Binder substitutions against a Methylococcus DUF5063 protein

The target is a DUF5063 domain-containing protein from Methylococcus.

Target sequence: MKGCATSSVATSTSSPAQFAKIAEKFCRLVEGFARYEPQDWLALIARELGPLETAVRELAGRAGIGDYSMLADIEQRHRMYVELKTFLDGMDDYWTEADLEAGDGVMTGSLSDNVTEIYFALKRGLAHWNKGPAEAGAAVGEWLSGFEVNWGYHLANLRSQLKHKATLH

Starting minibinder: MSKEIKEKVKKVNEKISEYLEVLAEKSGKYAPFAKNFIEAQELMKERANNIDNPEPREELVIYIIQKSRQLAKRVKQFLQ

All structures and outcomes here are model predictions rather than experimental measurements.

Round 1. With Q66K and S68E in binder helix 3, predicted affinity falls. The old side chains only graze the target, whereas Lys66 rests against target Asp113 and Glu68 against target Met70. However, Lys66 forms no salt bridge, Glu68 puts a charge beside a hydrophobic residue, and binder Arg74 loses its hydrogen bond to target His154. The starting design remains the template.

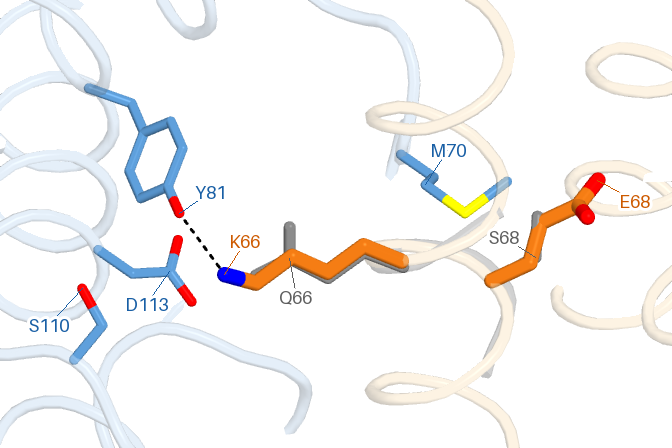
Q66K and S68E near target Met70, Tyr81 and Asp113, with old side chains gray, new ones orange and target residues blue. Each close-up shows one of several predicted models, with close polar atoms joined by dashes; the discussion ignores those that don't recur across predictions.

Round 2. E59D and Q66N shorten side chains in helix 3, and predicted binding is weaker. Asp59 sits more closely against target His78, but Asn66 leaves target Tyr81 and Asp113 and just brushes Thr108. Binder Pro32 also loses target Gly66. Shorter reach at 66 may contribute, and neither substitution is kept.

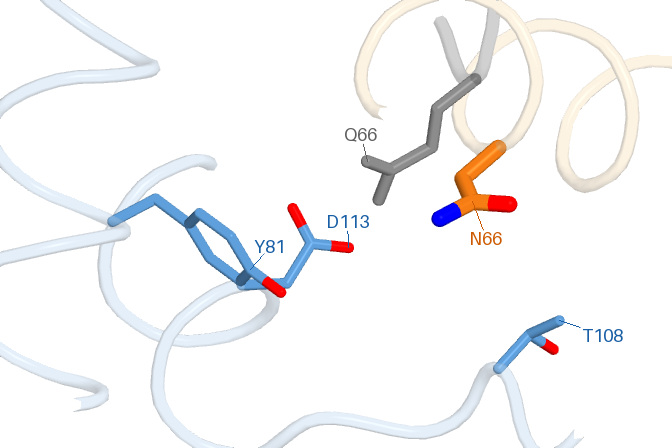
Q66N with target Tyr81, Thr108 and Asp113.

Round 3. N36K in helix 2 joins I64Y, R74L and F78Y in helix 3. Predicted affinity decreases sharply. Binder Asn36 had hydrogen bonded to the backbone of target Tyr68 and Met70, and binder Arg74 to target Asn150, His154 and the Val149 backbone. Lys36 and Leu74 keep none of these bonds, a likely cost. The binder moves, with its Tyr64 meeting target Leu71 and its Tyr78 finding no lasting partner. The template stands.

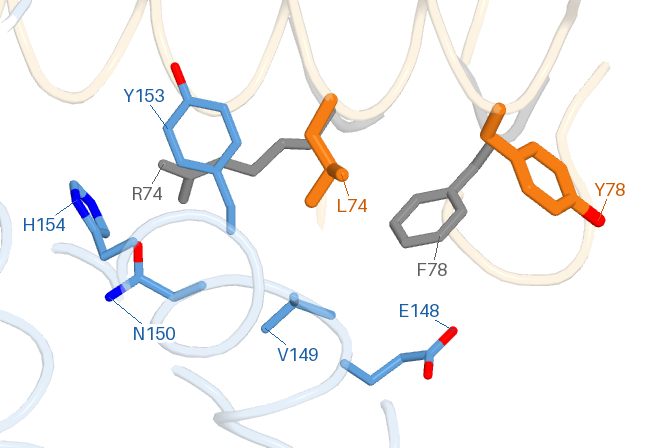
R74L and F78Y with target Glu148, Val149, Asn150, Tyr153 and His154.

Round 4. Combining R47K in helix 2 with E59Q, Q66M and R69S in helix 3, predicted binding is improved. Met66 lies against target Tyr81 and Asp113, which glutamine only skimmed, and a flexible nonpolar chain plausibly suits that aromatic ring. Lys47 preserves the salt bridge to target Glu75, while Gln59 and Ser69 make only light contact. The binder resettles, and its Lys29 pairs with target Glu148. Credit cannot be divided, and all four substitutions enter the template.

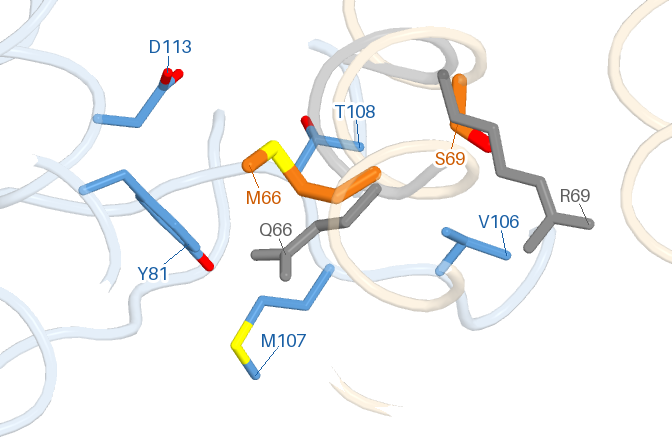
Q66M and R69S near target Tyr81, Val106, Thr108 and Asp113, with the old binder overlaid on the new pose.

Round 5. N36D and M44A, both in helix 2, leave predicted binding reduced. Asp36 retains the hydrogen bond to the target Met70 backbone but drops the one to target Ser69. Binder Met44 had covered target Ile74, Glu75 and His78, and alanine seems too short to do so. The binder changes position, and the round 4 template stays.

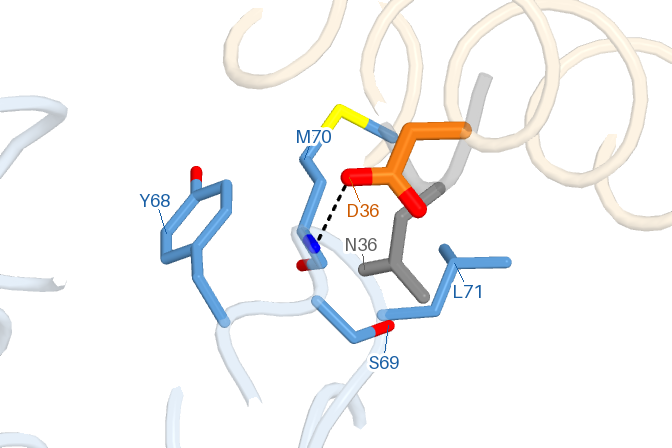
N36D with target Tyr68, Ser69, Met70 and Leu71.

Round 6. After K29P and F37I in helix 2, predicted affinity falls steeply. Pro29 cannot replace the lysine's salt bridge to target Glu148, and proline may also disturb the helix. Ile37 lets go of target Met70, where the phenylalanine ring had rested. The displaced binder also brings its Lys67 near the similarly charged target Arg77. Both substitutions are dropped.

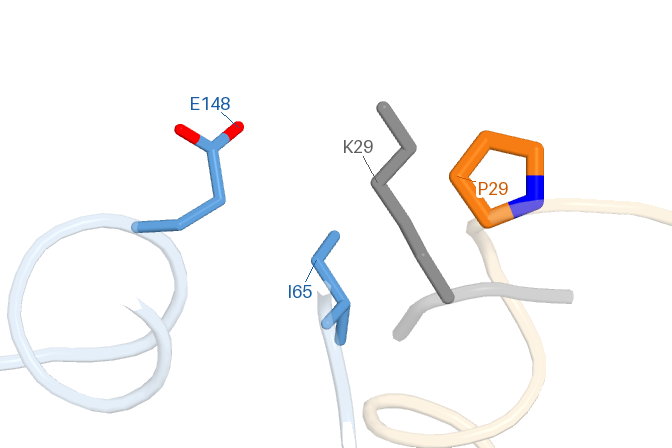
K29P with target Ile65 and Glu148.

Round 7. Helix 3 takes K67Y and Q70V, and predicted binding is far weaker. In the template, binder Lys67 forms salt bridges with target Asp113 and Glu117, while binder Gln70 hydrogen bonds to target Asp113 and the Thr108 backbone. Tyrosine lacks the charge and valine the polar group, which probably matters on this acidic surface. The variant cannot be placed reliably, so its contacts are unknown, and it is set aside.

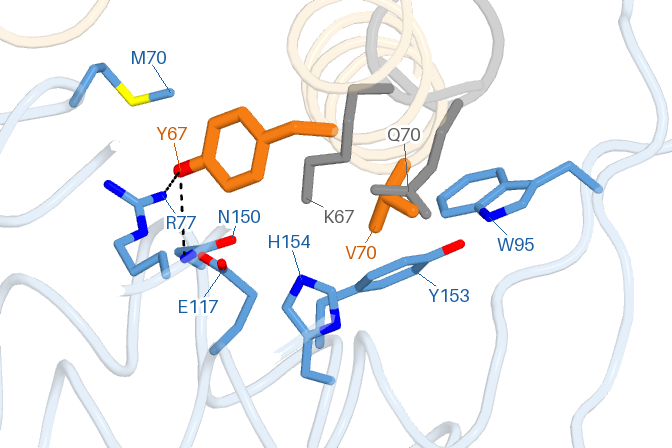
Q70V and K67Y with target Met70, Arg77, Glu117, Asn150, Tyr153 and His154.

Round 8. L60T and R74M in helix 3 bring a large decrease in predicted affinity. Thr60 scarcely reaches target His78, against which leucine sat. Met74 still lies along target Tyr153 but cannot make arginine's hydrogen bonds to target Asn150 and the Val149 backbone, and the binder slips. As in round 3, a nonpolar residue at 74 accompanies a heavy loss, suggesting that the polar tip matters. The template is retained.

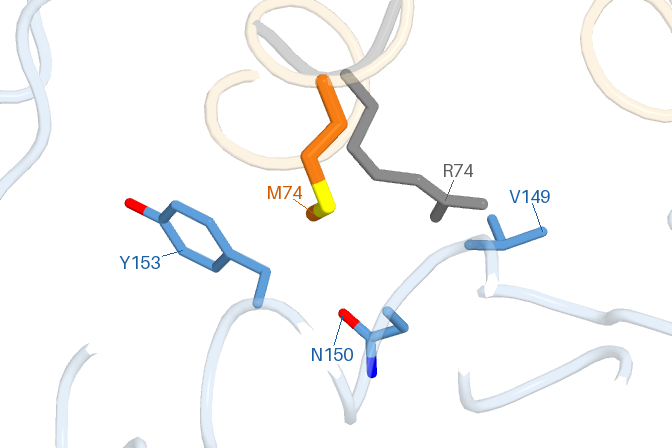
R74M with target Val149, Asn150 and Tyr153, the old binder overlaid on the new pose.

Round 9. K29E and L43I in helix 2 come with M66P and K73R in helix 3. Predicted binding is greatly reduced. No trustworthy placement emerges, so explanations rest on the old contacts. Glu29 reverses the charge that paired with target Glu148, and Pro66 replaces the contact with target Tyr81 with a likely helix kink. Arg73 keeps the charge that lysine offered target Asp99 and Asp104, and binder Leu43 was peripheral, so those changes look milder. None is carried forward.

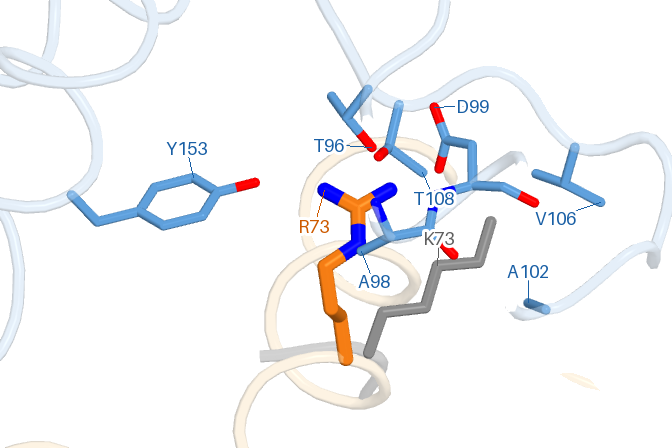
K73R near target Ala98, Asp99, Val106 and Thr108, with the variant overlaid on the earlier design's pose.

Round 10. With E39R in helix 2 and Q70S in helix 3, predicted affinity falls a long way. Arg39 loses glutamate's contact with target Leu71. Ser70 is polar but apparently too short to keep glutamine's hydrogen bonds to target Thr108 and Asp113, and only grazes target Tyr153. The binder shifts, breaking its salt bridge to target Glu148. The template holds.

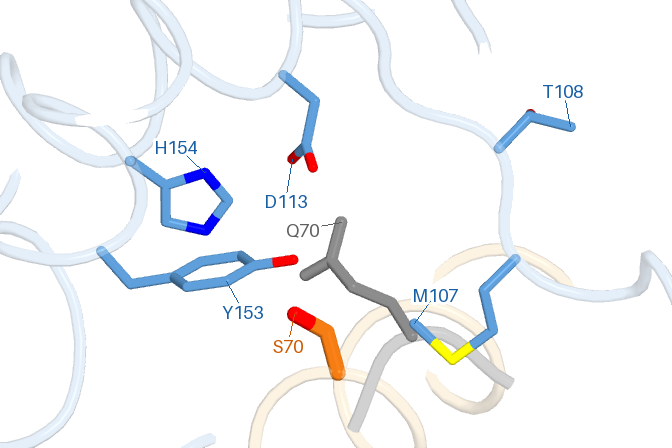
Q70S with target Thr108, Asp113, Tyr153 and His154.

Round 11. K67Y and K73Y put tyrosines into helix 3, and predicted binding is much weaker. Tyr67 contacts target Met70 and Tyr73 contacts target Ala98. Gone are the salt bridges from binder Lys67 to target Asp113 and Glu117, and from binder Lys73 to target Asp99 and Asp104. Aromatic contact seems a poor trade for charge pairing here, and both lysines stay.

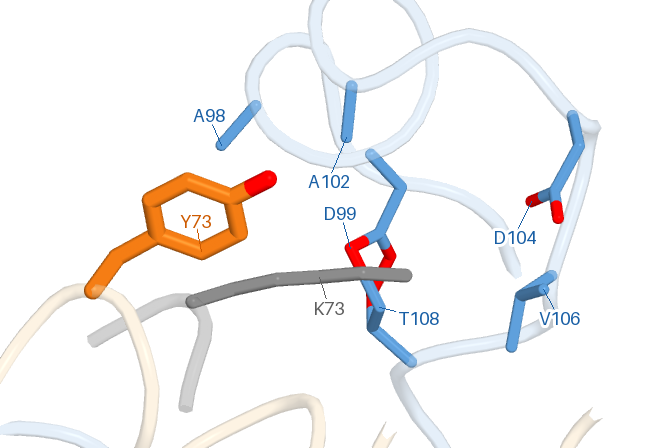
K73Y with target Ala98, Asp99, Asp104, Val106 and Thr108.

Round 12. F37H and M44L alter helix 2, and predicted affinity rises. His37 keeps a ring against target Met70, and Leu44 still covers target Ile74 and Glu75, though not His78. Both preserve contacts that isoleucine and alanine lost earlier. Binder Leu43 now meets target Glu75, but the salt bridge to target Glu148 lapses, so the contacts do not clearly explain the gain. This variant becomes the template.

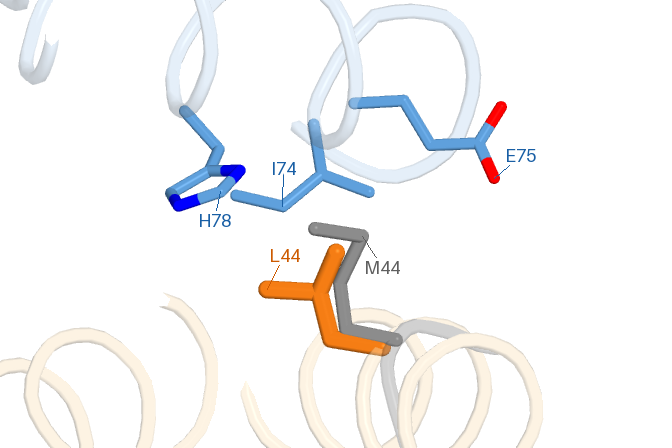
M44L with target Ile74, Glu75 and His78.

Round 13. For F33T in helix 2 and Y63W in helix 3, predicted affinity decreases substantially. Binder Phe33 spanned target Tyr68, Met70, Val149 and Asn150, whereas threonine reaches only Val149. Trp63 adds target Ile74 and Arg77 to tyrosine's partners, His78 and Tyr81, while binder Lys67 ends up near the positive Arg77. Losing the broad ring at 33 is a plausible cause. Neither substitution is adopted.

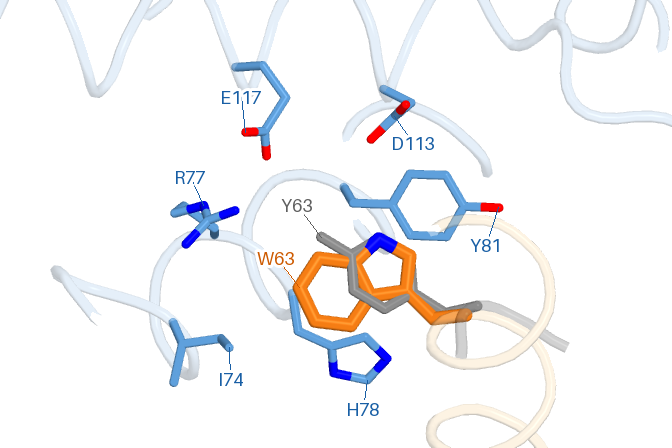
Y63W with target Ile74, Arg77, His78 and Tyr81.

Round 14. K29F and F33L in helix 2, plus K73E and K76M in helix 3, make predicted binding far weaker. The binder moves, and none of the new side chains holds the target. Binder Lys29 had touched target Glu148 and hydrogen bonded to the Gly66 backbone, and Leu33 keeps none of phenylalanine's contacts. Binder Lys73 was only lightly engaged in this template and Lys76 was free, though a glutamate at 73 may be repelled by the target's acidic patch. The round 12 template stays.

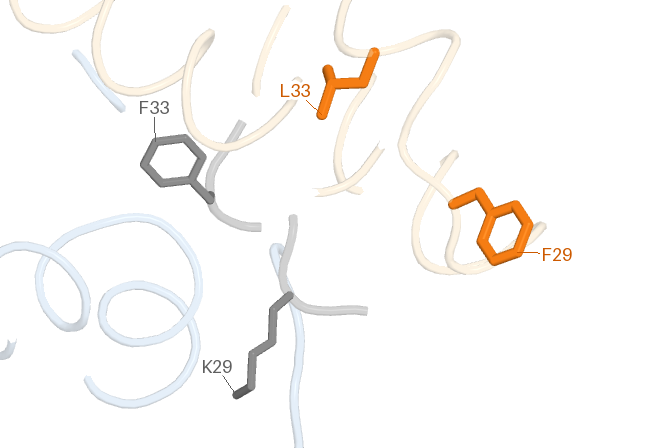
K29F and F33L, with the old binder overlaid on the new pose and no target residue near enough to draw.

Round 15. With P32K in helix 2 and A72L in helix 3, predicted affinity increases. Proline merely rested against target Asp67, whereas Lys32 also forms a salt bridge with it, and binder Lys29 regains its pairing with target Glu148. Position 72 stays off the target with either side chain. The added charge pairs are the likelier explanation, though leucine could help the fold. Both substitutions join the template.

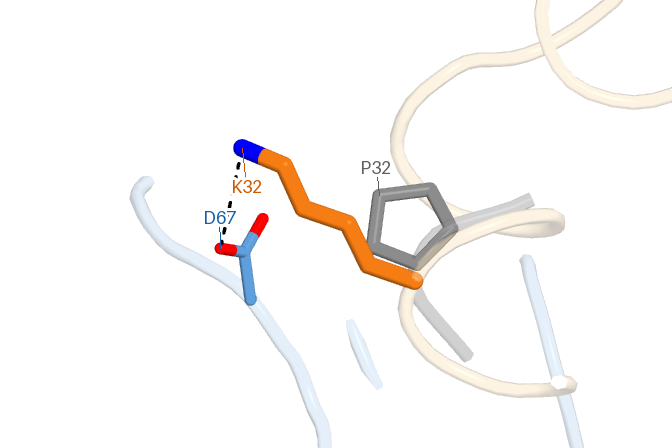
P32K with target Asp67.

Round 16. L60A and I65L in helix 3 leave predicted binding essentially unchanged. Ala60 largely withdraws from target His78, and Leu65 loses a faint contact with target Val106. Binder Leu44 picks up His78, perhaps compensating, while binder Lys47 loses its salt bridge to target Glu75. Tolerance of a small residue at 60 points further toward R74M as the problem in round 8. The template is kept.

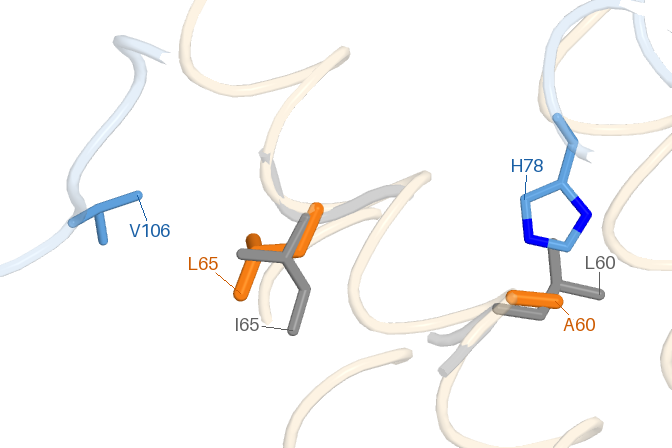
L60A and I65L with target His78 and Val106.

The best design overall comes from round 15 and carries P32K, F37H, M44L, R47K, E59Q, Q66M, R69S and A72L. Its modelled interface is confident, and its predicted binding is far stronger than that of the starting design.

Final sequence: MSKEIKEKVKKVNEKISEYLEVLAEKSGKYAKFAKNHIEAQELLKEKANNIDNPEPREQLVIYIIMKSSQLLKRVKQFLQ

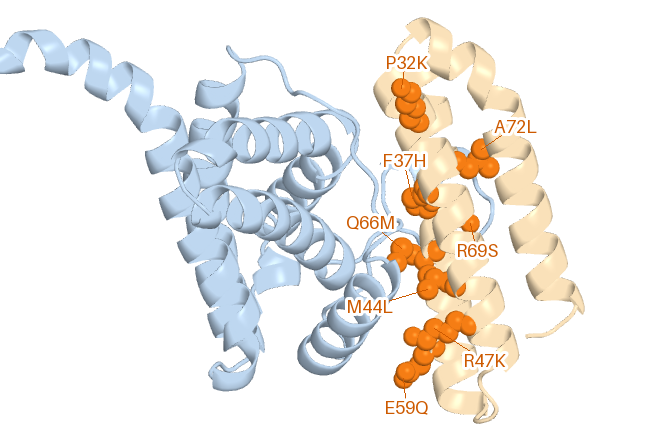
The final complex, with the target pale blue, the binder pale orange and side chains that differ from the start as orange spheres.

The predictions favor a binder that meets this target's acidic residues with positive charge, although substitutions were always grouped and individual roles are inferred. Binder lysines at 29, 32 and 47 pair with target Glu148, Asp67 and Glu75, respectively. Binder Lys67 serves target Asp113 and Glu117, and binder Lys73 serves Asp99 and Asp104. Long hydrogen-bonding side chains are preferred at binder 70 and 74: glutamine for target Thr108 and Asp113, and arginine for target Val149 and Asn150.

For close packing, the predictions favor binder Phe33 across target Tyr68, Met70 and Val149, a ring such as histidine at 37 against target Met70, leucine at 44 against target Ile74, and Tyr63 and Met66 against target Tyr81. Binder position 60 appears tolerant. They disfavor removing the charge at binder 29, 67 or 73, shrinking 33, 44 or 70, making 74 nonpolar, and introducing proline at 29 or 66.